Designing a minibinder against an RNA 2',3'-cyclic phosphodiesterase

The target was an RNA 2',3'-cyclic phosphodiesterase from Nitrosomonas, or possibly one domain of it, with this sequence: MSSVAPSVRLFFALWPQEAVRKQLARLARRIADQCAGRCVRPENLHLTLAFIGEVDSSVVPILRQAGSAIHRTSFDLLLDKLHCWGKGSIIAAGVSQPCGELTVLVQDLRNQLSAAGVRYDTVKFVPHVTLVRNAKREPEQKHFPETIPPVAWAADRWSLVQSRPTPYGSAYQSFADWALASQDFDEHHRA

The starting binder was a miniprotein of 64 residues: MRFTEEEIEEMLKEIGYDLIDDEYRKELIRRASTSDDPKQVAWWFLHNFGMPEIAEELVKLLSR

A model of the two together, with the target as the first chain:
């Protein structure tokens, strides 16, 4: 009998609400039709905050604690451009302008992971949502727009997620979820 | 377990994947060849750029 805890592949991500997910899925389908690529499944659409990778499952409580130490409010994202990476094999929605609130969330998360002694990818954060994979290159690239009609996303939750490979792509399962607290839309006034 | 830059480049050629931008290919090779856990680096790097199939293939070669 093995005493070694099983390993899990983990990352932290923002998850879009149903309305945003449907909007991104429609965009992904339109792009995939133009480039003969494969859409990311709507339930798998997400924005990665931090990659952890393969770790012993005993690390999961440490990661839950790290996420629970973060207290941030909701913020608005505007996905208004496309990235074409790997010479067209990956097409992702991104932002033309930085979102300060997202940057702070990622920095808080990285600070918590470092304090817990957990290794994570320290490269520059580039916010994106992968929409289409394995795009065909030649005819579709000539018609591929760099900008898109904006997708507005009021980010209100994020998760610690397990990634499992399958013959049909990655399967994702949430291991912990956190809310981003609601903001007041009106300034407080007692008059 | 370490690999030289040449070994990692040959693994990428063995996979037959040439769609990584030269700048990013060089950085992947550099990071993986200087890491004490090149499988983790490959997974991080290639997933960040949305290339999970290449990540899985490279991790298999790094695991031999």
């Amino acid at each position: 009998m093995s005493s070694v805890a099983p390993s899990v592949r983990l990352f932290f991500a923002l998850w879009p609400q149903e309305a945003v997910r449907k909007q991104l899925a429609r965009l992904a389908r339109r792009i995939a039709d133009q480039c003969a690529g494969r859409c990311v499944r709507p339930e798998n659409l997400h924005l990665t905050l931090a990659f952890i990778g393969e770790v012993d499952s005993s690390v999961v409580p440490i990661l839950r604690q790290a996420g629970s130490a973060i207290h941030r409010t909701s913020f608005d994202l505007l996905l208004d451009k496309l990235h074409c990476w790997g010479k067209g094999s990956i097409i992702a929605a991104g932002v033309s302008q930085p979102c300060g609130e997202l940057t702070v969330l990622v920095q808080d998360l990285r600070n918590q992971l470092s304090a817990a002694g957990v290794r994570y990818d320290t490269v520059k954060f580039v916010p994106h949502v992968t929409l289409v994979r394995n795009a065909k290159r030649e005819p579709e690239q000539k018609h591929f727009p760099e900008t898109i009609p904006p997708v507005a996303w009021a980010a209100d939750r994020w998760s610690l997620v397990q990634s499992r490979p399958t013959p049909y792509g990655s399967a994702y399962q949430s291991f912990a979820d956190w809310a981003l607290a609601s903001q007041d839309f009106d300034e407080h006034h007692r008059a | 377990m370490r690999f030289t830059e040449e070994e990692i480049e040959e693994m990428l050629k063995e996979i037959g994947y040439d769609l990584i931008d030269d700048e990013y290919r060089k950085e992947l090779i550099r990071r993986a060849s200087t890491s004490d856990d090149p499988k983790q680096v490959a997974w991080w790097f290639l997933h960040n750029f949305g290339m999970p199939e290449i990540a899985e293939e490279l991790v298999k070669l790094l695991s031999r």

The site on the target combined strands and loops. The strands supplied the hydrophobic residues Phe51, Ile52, Trp85 and Ile90, along with Arg9, Glu54 and Arg133. The loops supplied Arg38, Lys87 and the stretch from Arg119 to Lys124. Every structure and binding outcome described here was computed, and none was measured. Each candidate was made from the best design so far and compared with it.

The first candidate carried Q40M+N48Q, both in the binder's third helix. The starting design had no reliable placement on the target, so neither Gln40 nor Asn48 had known partners. All told, the variant was predicted to bind more weakly. It had no reliable placement either, leaving no contacts to explain the result, and the starting design was kept.

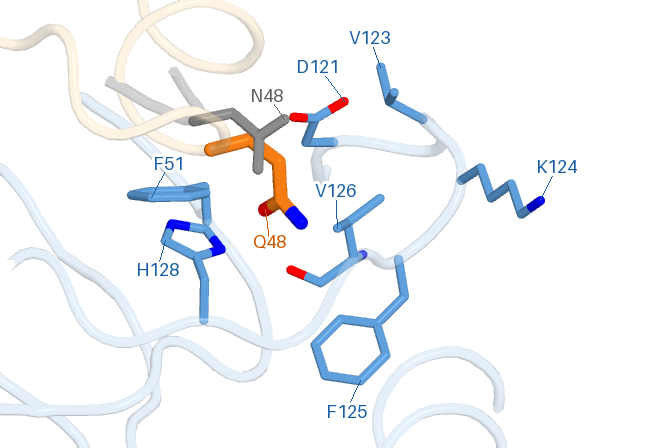
N48Q is shown with target Phe51, Val123, Lys124 and His128, with the old side chain in gray, the new one in orange and the target's residues in blue. In every panel, a dashed line is a polar contact in that particular model; the discussion ignores those that don't recur across predictions.

The next candidate, R31K+W44F, changed Arg31 in the second helix and Trp44 in the third, neither with assignable contacts. At a glance, the pair seemed to hurt predicted binding. The model remained uncertain about where the binder sat. Both mutations kept the general character of the side chain while reducing its size and hydrogen-bonding capacity, but whether that mattered was unclear.

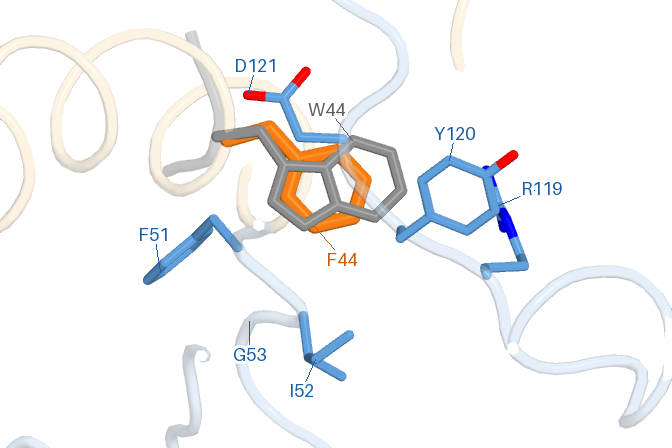
W44F is shown with target Phe51, Ile52, Tyr120 and Asp121.

W43E+E56L put a charge in place of an aromatic ring in the third helix and removed a charge from the fourth. The partners of the binder's Trp43 and Glu56 were still unknown. Predicted binding with these mutations worsened. No dependable complex emerged to suggest a reason, and the starting design stayed.

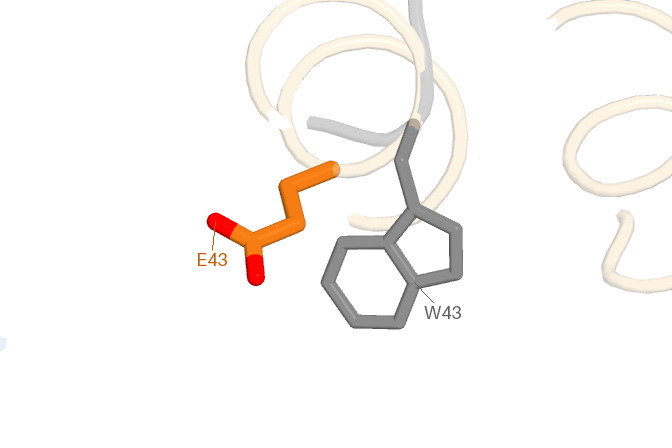
W43E is shown with the old binder laid onto the new pose, and no target residue is near enough to be drawn.

D21E+Q40N lengthened an acidic side chain in a binder loop and shortened an amide in the third helix. Neither Asp21 nor Gln40 had defined contacts. With both mutations present, the binder's hold was expected to tighten, and this became the best design so far. The binder now had a definite position. Its Glu21 lay against target Lys87, while Asn40 rested on target Gly53 and Glu54 and hydrogen-bonded to the Glu54 backbone. The longer acid may have reached its loop more easily, and the shorter amide may have suited the close approach to a strand. Their contributions could not be separated.

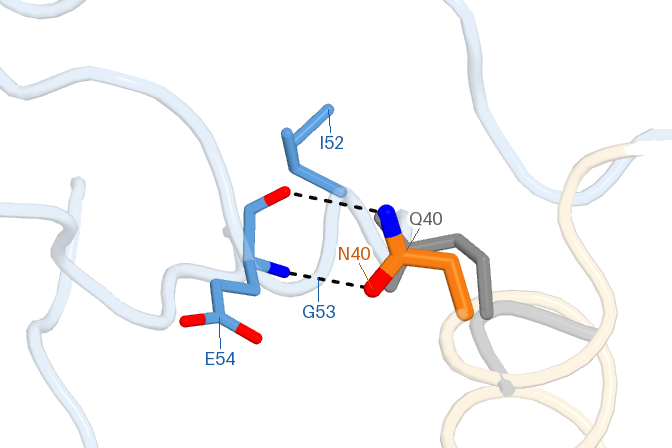
Q40N is shown with target Ile52, Gly53 and Glu54.

W44Q+F49Y altered two aromatic residues in the third helix. Binder Trp44 had nestled among target Phe51, Ile52, Tyr120 and Asp121, hydrogen-bonding to the Ile52 backbone, and Phe49 had leaned on target Trp85. The modelled interaction suffered greatly, and the binder lost its defined position. Glutamine can donate a hydrogen bond but lacks the broad face of an indole ring, which made the loss of Trp44 the likelier cause.

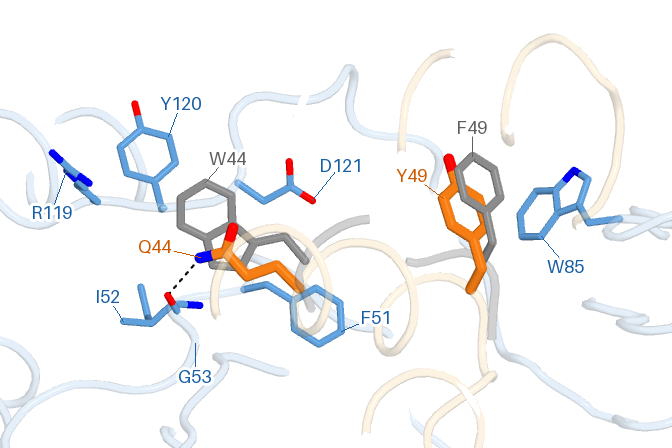
W44Q+F49Y is shown with target Phe51, Ile52, Trp85, Tyr120 and Asp121.

D37V+W44Y replaced the same tryptophan together with the binder's loop residue Asp37, which had formed a salt bridge with target Arg119. Overall, this variant was predicted to bind far more weakly. Its placement was uncertain. Tyrosine is aromatic, but its shape and the position of its hydrogen-bond donor differ from those of tryptophan, so it may have fitted poorly. Valine also ruled out the salt bridge.

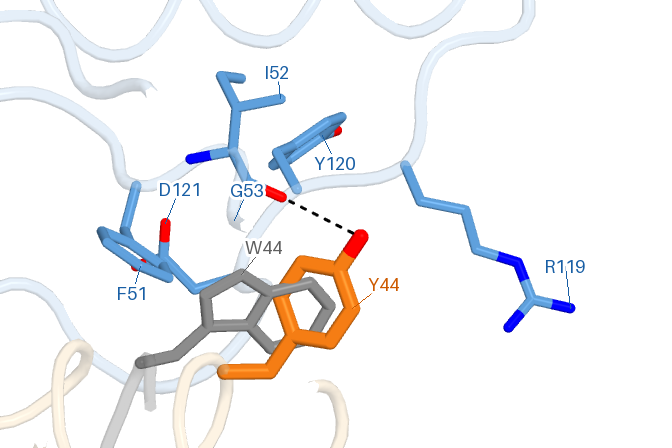
W44Y is shown with target Phe51, Ile52, Arg119 and Tyr120.

In R31H+D37F, both replaced residues had been paired with charges. Binder Arg31 had formed a salt bridge with target Asp121 and touched Val123, while Asp37 had faced target Arg119. On a quick reading, the mutations seemed to hurt predicted binding badly. No trustworthy arrangement remained. Histidine is shorter than arginine and mostly neutral, and phenylalanine is uncharged, so the binder may have lost too much of its attraction to that target loop at once.

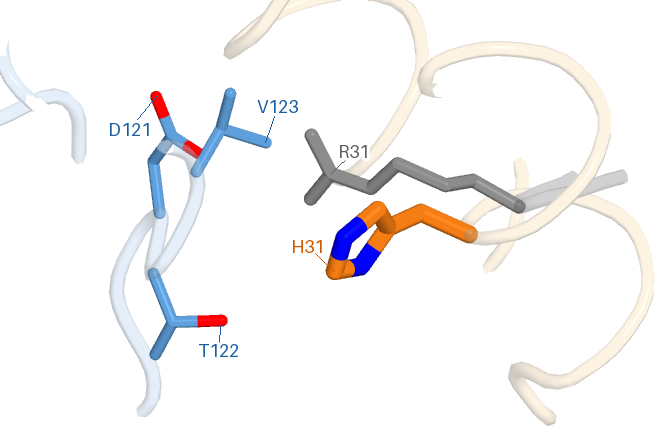
R31H is shown with target Asp121, Thr122 and Val123.

K39L+E56V addressed charges in the third and fourth helices. Binder Lys39 had paired with target Glu54, and binder Glu56 had paired with target Arg9 while touching Pro165. Computed binding worsened sharply, and the complex was no longer well defined. Hydrophobic side chains could sustain neither salt bridge, and valine is also a poor helix former. Either mutation could have been responsible.

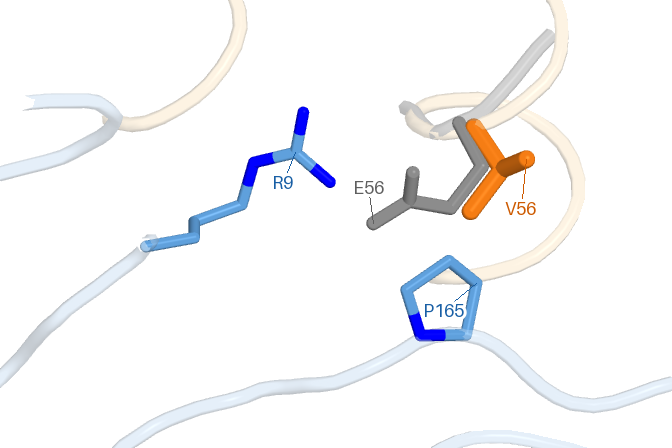
E56V is shown with target Arg9 and Pro165, with the variant laid onto the earlier design's pose.

E21N+P52R changed binder Glu21, which had lain against target Lys87, and Pro52, which had touched target Arg133 from the start of the fourth helix. Given these mutations, the binder's hold was expected to loosen. The model could not place the variant with confidence. Both mutations made the binder more positive beside basic target residues, a plausible penalty. D21E+Q40N remained the best design so far.

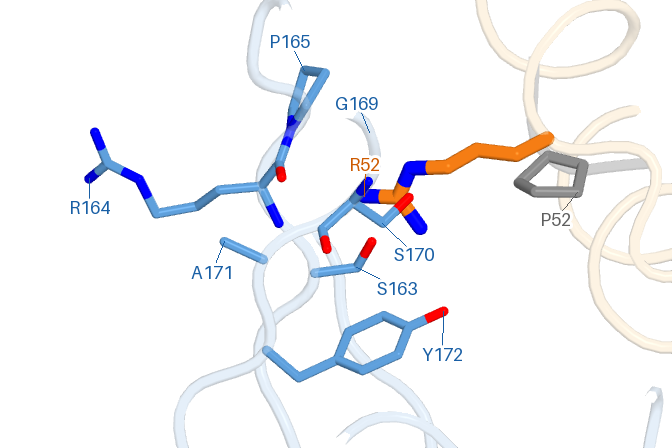
P52R is shown with target Ser163, Arg164, Pro165 and Tyr172, with the variant laid onto the earlier design's pose.

W43L+F49M exchanged aromatic side chains for nonaromatic hydrophobic ones. Binder Trp43 had covered target Arg9, Phe11, Phe51, Gly53 and Ser163, and Phe49 had contacted Trp85. The predicted interaction was essentially unaffected, and the mutations were not kept. Leu43 touched target Arg9 and Glu54, while Met49 only grazed Trp85 and Ile90. Binder Glu21 gained a hydrogen bond to the Lys87 backbone, but Trp44 stopped packing against Ile52, and Asn48 lost its contacts with Phe51 and His128. Hydrophobic replacements were apparently tolerable here, perhaps helped by the gain at Glu21.

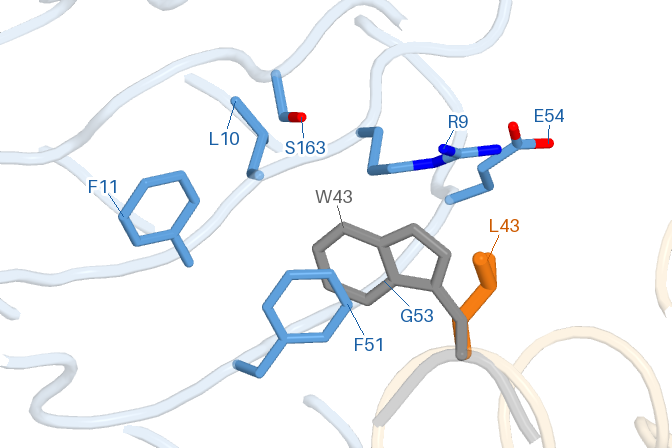
W43L is shown with target Arg9, Phe11, Phe51 and Glu54.

G50A+P52D modified the turn into the fourth helix. Binder Gly50 had only brushed target Ile90, Thr130 and Arg133, and Pro52 had rested on Arg133. Taken together, the mutations were predicted to strengthen binding, and they joined the best design so far. Ala50 fitted against target Trp85 and Thr130, and its backbone hydrogen-bonded to Arg133, whereas Asp52 made only marginal contact with that arginine. The added methyl group probably filled a small gap, although the negative charge may also have helped near a basic surface.

Elsewhere, binder Glu21 gained hydrogen bonds to the backbone of target Gly86 and Lys87, and Trp44 reached Arg119. Binder Trp43 left Gly53, and the Arg31 and Lys39 salt bridges disappeared, suggesting that neither bridge was essential.

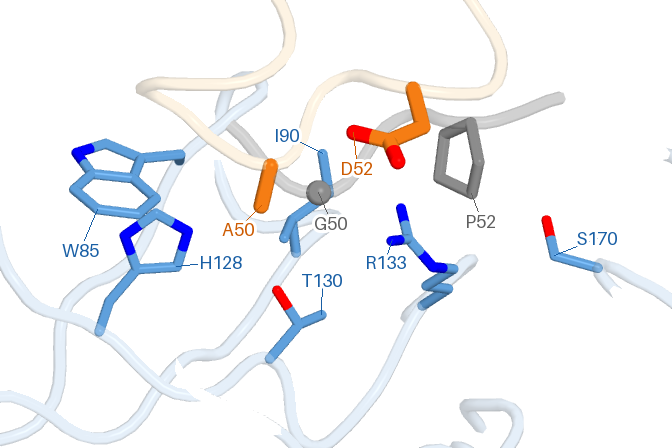
G50A+P52D is shown with target Trp85, Ile90, Thr130 and Arg133.

W43Q+F45L changed binder Trp43, by then lying on target Arg9 and Phe51, and Phe45, which scarcely reached target Val123. At first look, the pair seemed to hurt predicted binding severely. The binder could no longer be positioned reliably. Since leucine had been tolerated at position 43 and a variant with glutamate had fared worse, a polar side chain there was the main suspect.

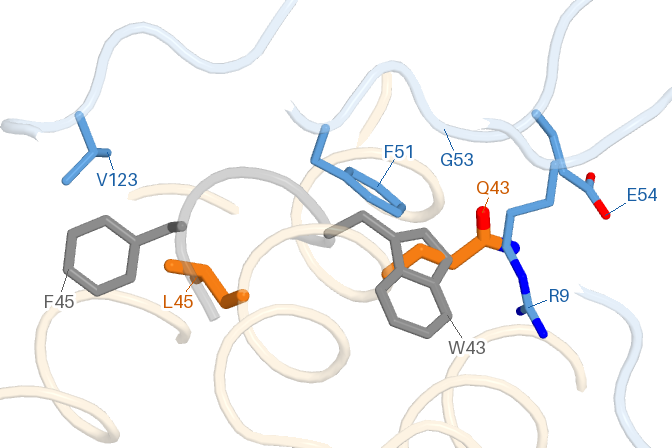
W43Q+F45L is shown with target Arg9, Phe51, Glu54 and Val123.

F45L+F49Y again replaced binder Phe45, with its slight contact to target Val123, this time along with Phe49, which lay on target Trp85. Predicted binding improved greatly, and this became the best design so far. Leu45 packed properly against Val123, while Tyr49 preserved the contact with Trp85. Binder Glu21 also reached Trp85, and Asp22 formed a salt bridge with target Lys87, although Asp37 lost its bridge to Arg119. Leucine may have fitted better than a rigid ring, and the tyrosine hydroxyl may have suited a partly exposed position. Both mutations had appeared in weaker variants, which pointed to their earlier partners, W43Q and W44Q, as the likely liabilities.

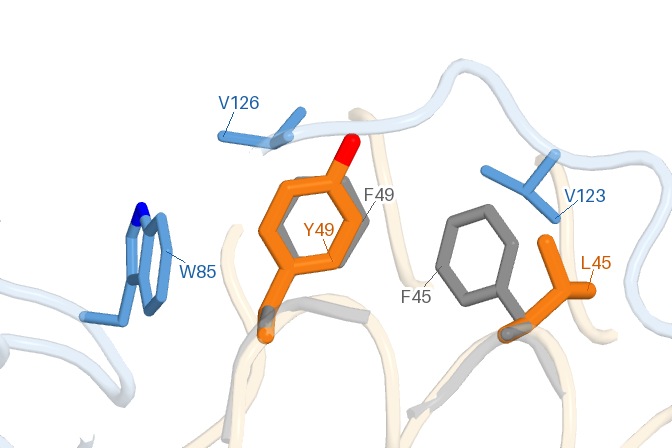
F45L+F49Y is shown with target Trp85, Val123 and Val126.

E21H+Y49F changed the binder residues flanking target Trp85. Glu21 had touched Trp85 and Gly86 and hydrogen-bonded to the backbone of Gly86 and Lys87, while Tyr49 had packed against Trp85. With this pair in place, the binder's hold was expected to loosen greatly. Phe49 still met Trp85, but His21 made no lasting contact with the target. Binder Asp22 lost its salt bridge to Lys87. A new backbone hydrogen bond from binder Asp18 to Lys87, and the separation of binder Arg25 from that like charge, evidently did not compensate. Losing the carboxylate was the clearer explanation, though the missing hydroxyl may have contributed.

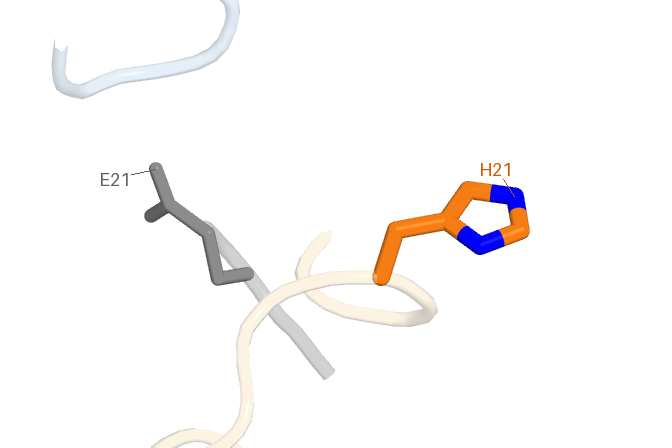
E21H is shown with the old binder laid onto the new pose, and no target residue lies close enough to appear.

W44I+E56D shortened side chains in the third and fourth helices. Binder Trp44 had hydrogen-bonded to the backbone of target Phe51 and Ile52 and packed among Phe51, Arg119, Tyr120 and Asp121. Glu56 had lain against target Arg9 in a salt bridge. The computed interaction suffered heavily, and no dependable placement survived. Isoleucine offers neither the ring nor its hydrogen-bond donor, and aspartate may have been too short to reach the arginine.

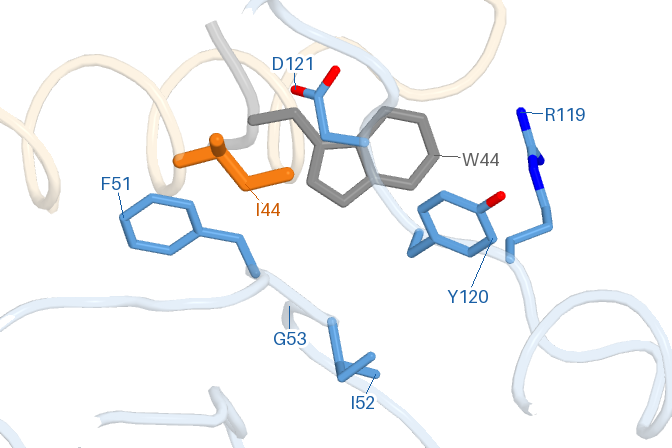
W44I is shown with target Phe51, Ile52, Arg119, Tyr120 and Asp121.

The overall best design carried D21E+Q40N+F45L+F49Y+G50A+P52D. It had a confidently modelled interface and was predicted to bind far more strongly than the start. Its sequence was: MRFTEEEIEEMLKEIGYDLIEDEYRKELIRRASTSDDPKNVAWWLLHNYAMDEIAEELVKLLSR

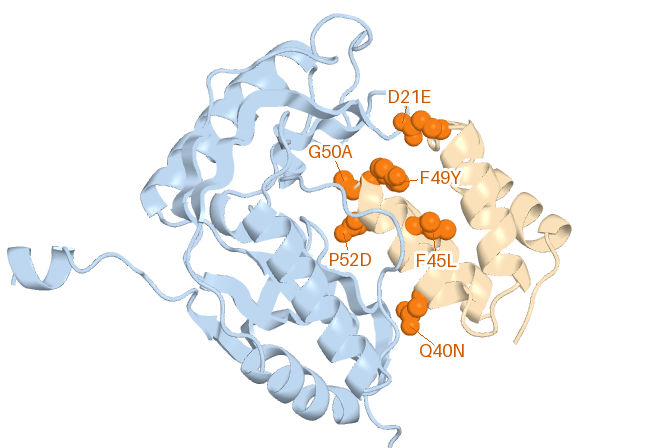
The final complex is shown with the target in pale blue, the binder in pale orange and the side chains that differ from the start as orange spheres.

The predictions favored an interface centered on the binder's third helix. Tryptophan at 44 both packed near target Phe51 and Tyr120 and hydrogen-bonded to the strand backbone, and every variant replacing it fared worse. Position 43 appeared to need a hydrophobic side chain, tryptophan or leucine, beside target Arg9. Asparagine at 40 met the target's Glu54 backbone, leucine at 45 suited Val123, and tyrosine at 49 and alanine at 50 fitted against Trp85. The binder's unchanged His47, Asn48 and Met51 added contacts with target Thr48, Lys124 and Ile90, respectively.

Around this center, the predictions favored acidic side chains facing the target's basic ones: binder Glu21 and Asp22 at the Lys87 loop, Asp36 at Arg119, Glu53 at Arg38 and Glu56 at Arg9. They argued against replacing Trp44, making position 43 polar, shortening or neutralizing the glutamates at 21 and 56, and putting a positive charge at 52. Because the mutations always came in pairs, these preferences remained inferences about each position.